Our target was magnesium-dependent phosphatase-1 from unclassified Betaproteobacteria, or possibly one domain of it. The site lay mostly in loops, where prolines and other hydrophobic residues sat alongside an aspartate and an arginine.

Here was the target sequence: MKPYKNKKVIFDLDKTIWNCFDKHKNEIWAKQLVPPFKLESSGNVVDDVGNFCQLRSDVGYFVSEVNSRGIEISFLSVGARLNLPMEFQPSYLLLKKFGLLNFFQGDNKLLYKTARKINFLSDDIFYIFIDDSESVLSDLELKQNVLAIDAKNITTWMGLIKKVDNVLNKID

We started from this nanobody, 113 residues long: QVQLQESGGGLVQAGGSLRLSCAASGNTSDLKLMGWYRQAPGKEREFVAAISRSGVTFYADSVKGRFTISRDNAKNTVYLQMNSLKPEDTAVYYCASINSEYWGQGTQVTVSS

Predicted complex (target, then binder):
């Protein structure tokens, strides 16, 4: 019995969609970026102080393919700066600068404090949830209505589309 | 390692103006995205305005067109010019280094009707 009303895809952001670095190439979080941002010809986004972010290869293709299937996409990530409106958050501005924001039409959440991400999910919706955090992935696997995908194990985003299609056919 | 000191708060009648200043001292080389927040009694601290090192500004909708943020990098000072003040602007105003999360002690702004 499959009582799900809808199917949705939820993304974490840091280390799932992009990787960010300081000017010495040490890994940093997107919340540490300093606007304004510039998109370089390389495809990297650079901030006001020389930090930069790289979009993971072909993640834009995956996001576009999910969107073309009529599946709602949103993000749910920890990395908000305290009491800064969403439209000024570094992660939000970065997603916009990469040209991906228009695909994220669902209920997007950027959290200041760590919270159990399962608390934001409805039981009557089937979720494909893509995240790099082991503690988040373990928590998500407790839910019957969630396919948790470890972003660290994605070989190609194009191959992930086939997995998504297979799972969604099984629940139909 | 950074101290932020606000000044310029006080009592003003509705429709009036105030100019807040925030002087930074200590290791000021890490001051990049600077801003102002405010907290009214019984409410959460809310964003007011921000300014990047290069001078790009950001404003909350509630203050857009009335408040102007500026900075003098040579003096390590950030300013908030508040015009057309309303009683709803009454709050403690905090200067912040947003990127490094340093906070000032706050300055009271009271707008009487």
């Amino acid at each position: 019995m499959k009582p799900y009303k809808n199917k949705k895809v939820i993304f974490d952001l840091d280390k799932t969609i992009w990787n960010c670095f300081d000017k010495h190439k040490n890994e940093i979080w997107a919340k540490q970026l300093v606007p304004p941002f510039k998109l370089e010809s390389s495809g990297n986004v650079v901030d006001d102080v020389g930090n930069f972010c790289q979009l993971r290869s072909d993640v834009g293709y995956f996001v576009s393919e999910v969107n073309s299937r009529g599946i709602e996409i949103s993000f749910l990530s920890v990395g908000a700066r305290l009491n800064l409106p969403m439209e000024f958050q570094p992660s939000y501005l970065l997603l916009k600068k990469f040209g991906l924001l228009n695909f994220f039409q669902g209920d997007n959440k950027l959290l200041y404090k760590t919270a159990r991400k399962i608390n934001f999910l409805s039981d009557d919706i089937f979720y494909i949830f893509i995240d790099d955090s082991e503690s988040v992935l373990s928590d998500l696997e407790l839910k019957q209505n969630v396919l948790a995908i470890d972003a660290k194990n994605i070989t190609t985003w194009m191959g992930l589309i086939k997995k998504v299609d297979n799972v969604l056919n099984k629940i139909d | 390692q950074v101290q932020l000191q606000e000044s310029g708060g006080g009592l003003v009648q509705a429709g009036g103006s105030l100019r807040l200043s925030c002087a930074a001292s200590g290791n000021t080389s890490d001051l990049k995205l600077m801003g102002w927040y405010r907290q009214a009694p019984g409410k959460e601290r809310e964003f007011v305005a921000a300014i990047s090192r290069s001078g790009v500004t950001f404003y909350a909708d509630s203050v857009k067109g009335r408040f102007t943020i500026s900075r003098d990098n040579a003096k390590n000072t950030v300013y908030l010019q508040m015009n057309s003040l309303k009683p709803e602007d009454t709050a403690v105003y905090y200067c912040a280094s947003i990127n490094s999360e340093y906070w000032g002690q706050g300055t009271q702004v009271t707008v009487s009707s």

Nothing here was measured; the structures and binding effects were all computational predictions. Residues were numbered sequentially along each chain, not by an antibody scheme. Each mutant was made from, and compared with, the best design so far, which we called the baseline.

## Mutant 1: N99P

We began in the binder's CDR3 with N99P, where Asn99 made a backbone hydrogen bond to the target's Arg81. The computed call was greatly weakened binding relative to the baseline. No reliable bound arrangement emerged, perhaps because proline lacks an amide hydrogen and restricts a loop's shape. We kept the starting design.

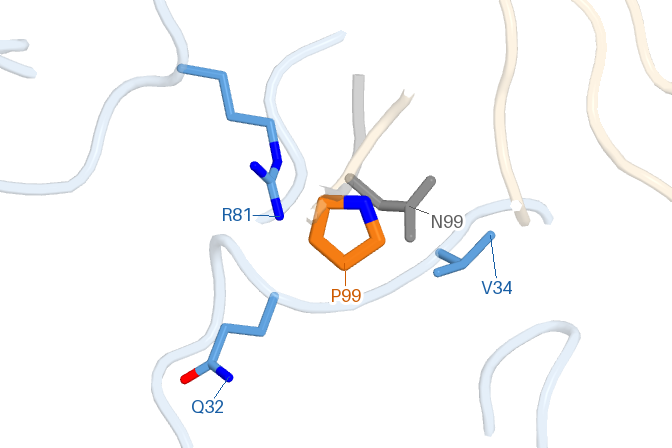
N99P laid onto the earlier pose, with the old side chain gray, the new one orange, and target Gln32, Val34 and Arg81 blue. Throughout, dashed lines are the polar contacts of just the one model drawn; only those that persist from model to model count as bonds in the text.

## Mutant 2: L33Y and R53Q

Next came L33Y in CDR1 and R53Q in CDR2. The binder's Leu33 rested on target Pro35, while its Arg53 only grazed Asp48 and Val49. The bottom line was improved predicted binding, and this became the baseline.

Tyr33 still lay against Pro35, Gln53 made a backbone hydrogen bond to Asp48, and binder Glu101 gained packing against target Arg81. Either the aromatic ring or the new bond could have helped; the pair did not separate them.

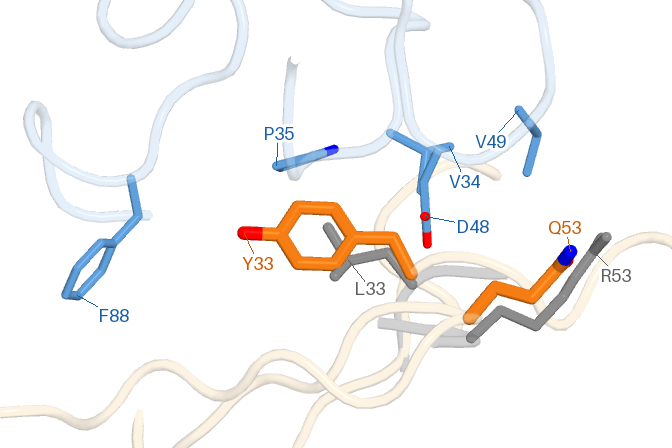
L33Y and R53Q with target Val34, Pro35, Asp48, Val49 and Phe88.

## Mutant 3: Y33L and N99P

This mutant combined Y33L with N99P. Tyr33 touched the target's Pro35, and Asn99 now met Val34 as well as bonding to Arg81. Predicted affinity went sharply down. The complex could not be placed with confidence, and we kept neither mutation. Proline was the likelier culprit, given its effect alone.

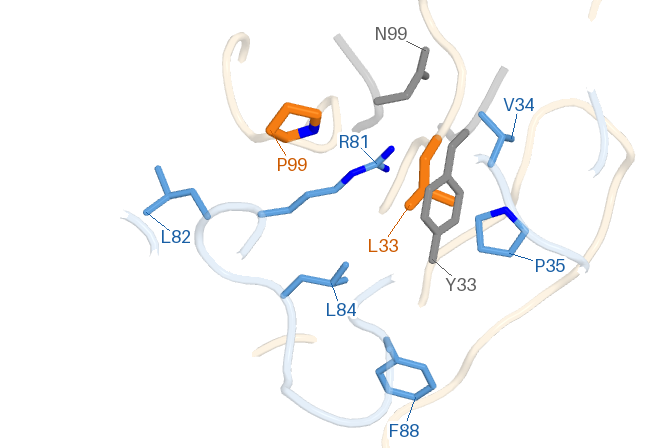
Y33L and N99P with target Val34, Pro35, Arg81, Leu82, Leu84 and Phe88.

## Mutant 4: Y33G

Y33G replaced the tyrosine lying on target Pro35 with glycine. The effect on modelled binding was strongly detrimental, with no dependable pose. Losing the side chain probably removed useful packing and loosened CDR1, and Tyr33 stayed.

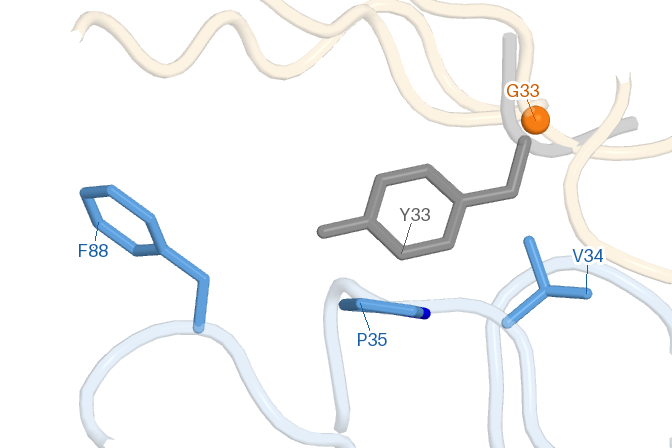
Y33G laid onto the earlier pose, with target Val34, Pro35 and Phe88.

## Mutant 5: S54K

In CDR2, S54K changed a serine that hydrogen-bonded to target Asp48 through both backbone and side chain. This variant was predicted to lose a great deal of affinity, and its position became uncertain. You might have expected lysine to suit an aspartate, but it was probably too long to reproduce serine's close geometry. We retained Ser54.

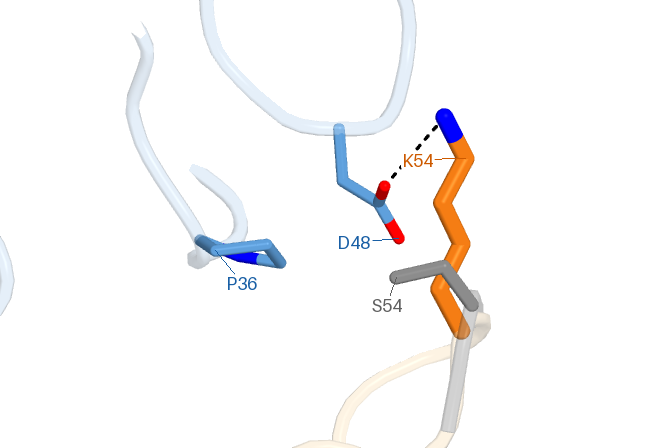
S54K beside target Pro36 and Asp48.

## Mutant 6: Y33F

Y33F took the hydroxyl off the ring that contacted target Pro35. The computed call was improved binding relative to the baseline, so we carried it forward.

Phe33 touched both Val34 and Pro35, and the binder's framework Tyr37 regained a hydrogen bond to the backbone of target Leu82, one it had made in the starting design. This hydrophobic patch apparently preferred a ring without a polar tip.

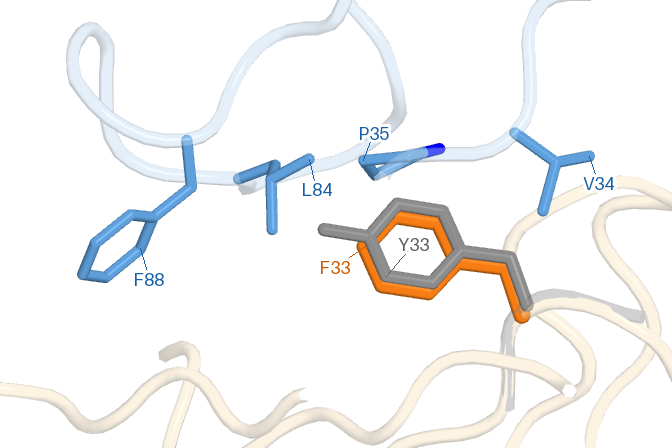
Y33F with target Val34, Pro35, Leu84 and Phe88.

## Mutant 7: S54N and F58R

S54N and F58R both fell in CDR2, where Ser54 bonded to the target's Asp48 and Phe58 nestled against its Pro35 and Phe88. The bottom line was much poorer predicted binding, without a trustworthy pose. Asparagine may have upset the hydrogen bonds, or arginine may have brought charge onto a nonpolar surface. Neither was kept.

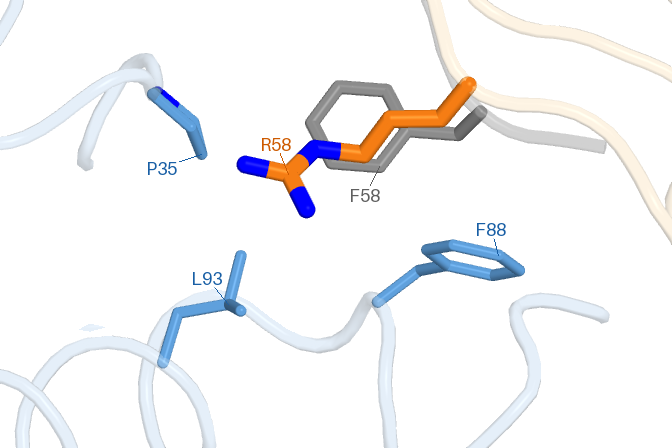
F58R from this pair, with target Pro35, Phe88 and Leu93.

## Mutant 8: S52E and V56I

Then we had S52E with V56I. Ser52 lightly brushed target Pro35, Pro36 and Asp48, while Val56 leaned on Pro36. Computed affinity dropped steeply, and the baseline stood. No convincing complex emerged. Glutamate could have crowded the site or repelled Asp48, although we could not exclude a contribution from isoleucine.

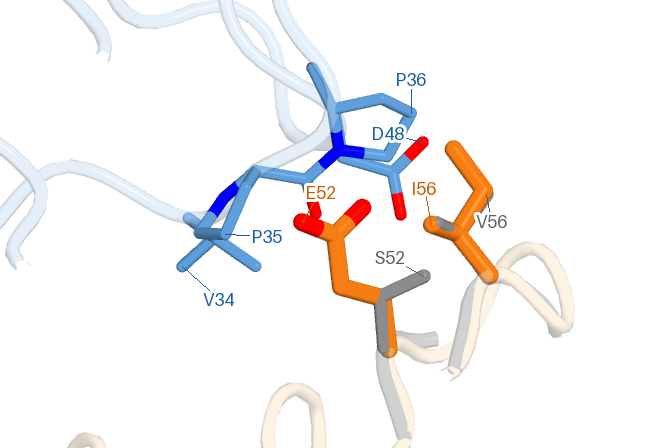
S52E and V56I laid onto the earlier pose, with target Val34, Pro35, Pro36 and Asp48.

## Mutant 9: Y59E

Y59E changed a CDR2 tyrosine that only skimmed target Phe88. The effect on predicted binding was essentially neutral. Glu59 made the same glancing contact, suggesting that this position was too peripheral for even a new charge to matter much. We stayed with Tyr59.

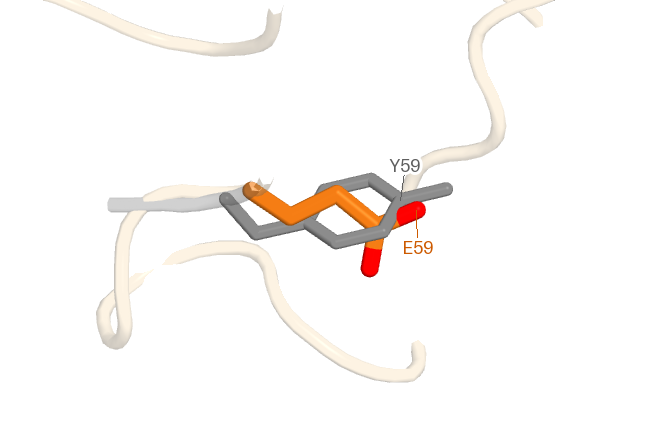
Y59E, with no target residue close enough to be drawn.

## Mutant 10: F58L

Next door, F58L put leucine in place of the ring against target Pro35 and Phe88. The variant lost a great deal of modelled affinity and was set aside.

Leu58 still reached Phe88 but no longer Pro35, and binder Tyr37 lost its hydrogen bond to target Leu82. Hydrophobicity alone seemed insufficient; the broad, flat ring was probably needed to span the patch.

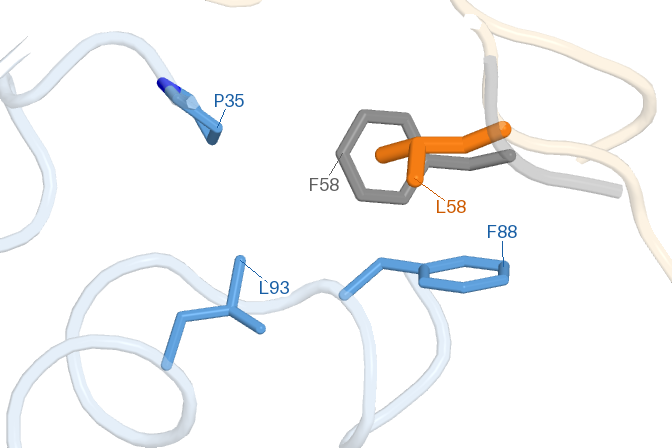
F58L with target Pro35, Phe88 and Leu93.

## Mutant 11: N99G

Back in CDR3, N99G replaced the asparagine that had a backbone hydrogen bond to target Arg81. The predicted verdict was greatly weakened binding relative to the baseline, so Asn99 remained.

Gly99 scarcely met Arg81, and the binder's Glu101 lost its salt bridge to that residue. With flexible glycine and rigid proline both disfavored, asparagine plausibly supported a particular loop shape.

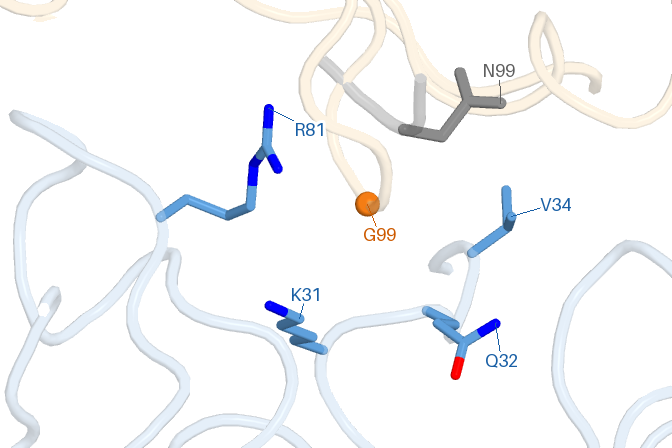
N99G with target Lys31, Gln32, Val34 and Arg81.

## Mutant 12: F58Y and E101W

F58Y added a hydroxyl to the ring on target Pro35 and Phe88, while E101W replaced the salt-bridge partner of target Arg81. The upshot was far poorer computed binding, with no well-defined pose, and we kept neither. Tryptophan could not supply the negative charge, and the hydroxyl may have been awkward to bury, but their effects were not isolated.

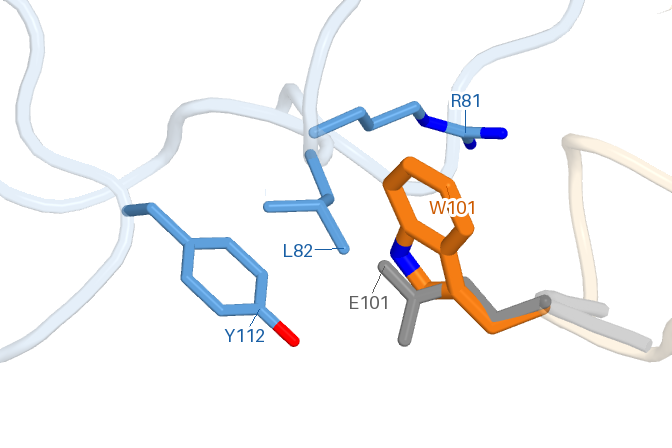
E101W with target Arg81, Leu82 and Tyr112.

## Mutant 13: F58R

Here F58R appeared alone, again replacing the contact with target Pro35 and Phe88. Expected affinity went far down, and the binder could not be reliably positioned. So arginine was damaging even without S54N, presumably because a flexible, charged chain was a poor substitute for the ring. Phe58 stayed.

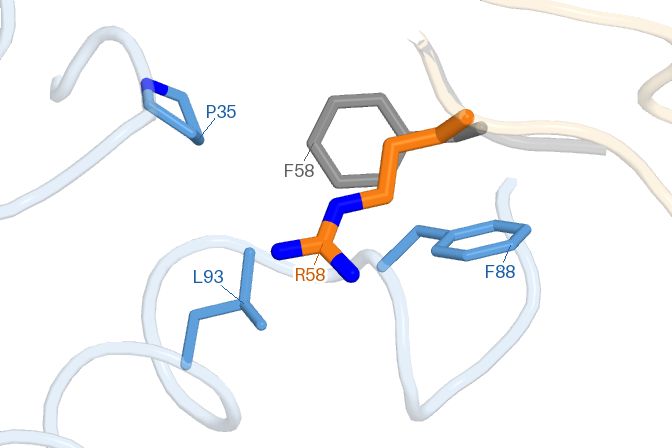
F58R with target Pro35, Phe88 and Leu93.

## Mutant 14: V56Y

V56Y enlarged the CDR2 residue resting on target Pro36. The effect on predicted binding was favorable, giving us a new baseline.

Tyr56 kept that partner. Binder Phe58 gained contact with target Leu93, while binder Lys32 lost contact with target Val34. An aromatic face may have covered the proline better, though the contacts alone did not settle the reason.

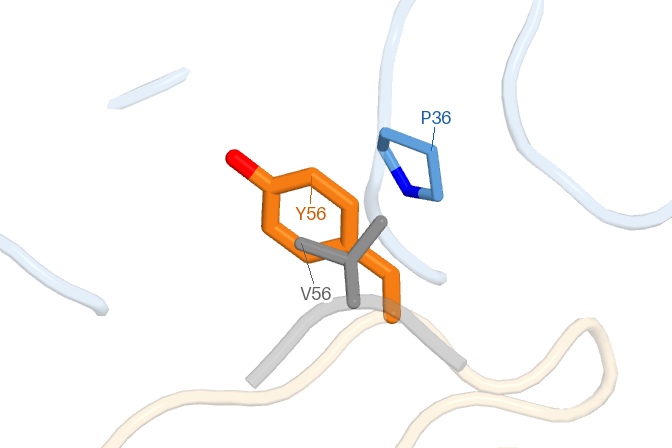
V56Y beside target Pro36.

## Mutant 15: F33W and A96V

F33W came with A96V. Phe33 lay against target Val34 and Pro35, whereas Ala96, in CDR3, had no consistent target contact. This variant gained predicted affinity, and both mutations entered the baseline.

Trp33 kept those partners and extended to target Leu84 and Pro90, while Val96 just brushed Leu82. The binder's Tyr37, Ile98 and Glu101 all gained packing against Leu82. In exchange, Tyr37 lost its hydrogen bond there and its contact with target Asn83, and binder Phe58 let go of Leu93. The larger ring plausibly bridged neighboring parts of the site, but valine may also have helped CDR3 settle.

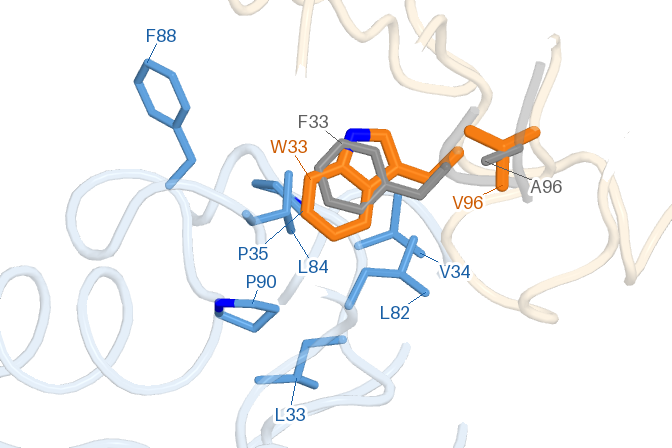
F33W and A96V with target Leu33, Val34, Pro35, Leu82, Leu84, Phe88 and Pro90.

## Mutant 16: F58R and I98Y

F58R was now paired with I98Y. Phe58 contacted target Pro35 and Phe88, and Ile98, in CDR3, sat against target Arg81, Leu82 and Leu84. The computed call was greatly weakened binding, with no credible pose, and the baseline held. Arginine could have accounted for that by itself, so we learned little about Tyr98.

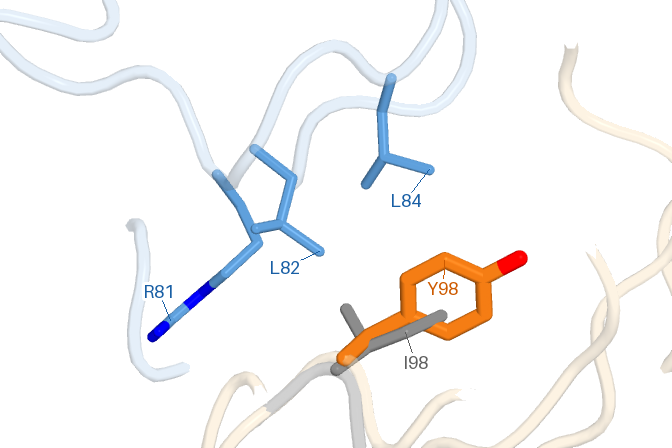
I98Y with target Arg81, Leu82 and Leu84.

## The resulting design

The best design overall was mutant 15, carrying L33W, R53Q, V56Y and A96V relative to the start. It was predicted to bind far better than the starting nanobody, and its interface was modelled with confidence.

Its sequence was: QVQLQESGGGLVQAGGSLRLSCAASGNTSDLKWMGWYRQAPGKEREFVAAISQSGYTFYADSVKGRFTISRDNAKNTVYLQMNSLKPEDTAVYYCVSINSEYWGQGTQVTVSS

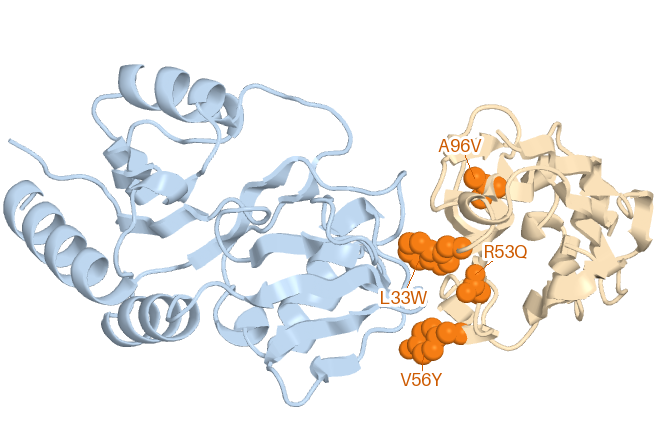
The whole final complex, with the target pale blue, the binder pale orange, and side chains that differ from the start as orange spheres.

So what did this target want? The predictions favored aromatic faces over its prolines and hydrophobic residues: binder Trp33 across Val34, Pro35, Leu84 and Pro90, binder Tyr56 on Pro36, and binder Phe58 spanning Pro35 and Phe88. The unmutated framework contributed too, with Phe47 on target Leu84, Pro85 and Phe88, and Tyr37 and Trp103 on target Leu82.

Around target Asp48, they favored neutral hydrogen-bonding residues, namely the binder's Ser52, Gln53 and Ser54. Near target Arg81, the favored binder had hydrophobic Ile98, a salt bridge from Glu101, and Asn99, probably for loop shape.

They argued against glycine at binder position 33, lysine at 54, leucine or arginine at 58, and proline or glycine at 99. Glutamate at 52 and loss of the acid at 101 also looked worth avoiding, though that evidence came only from paired mutations.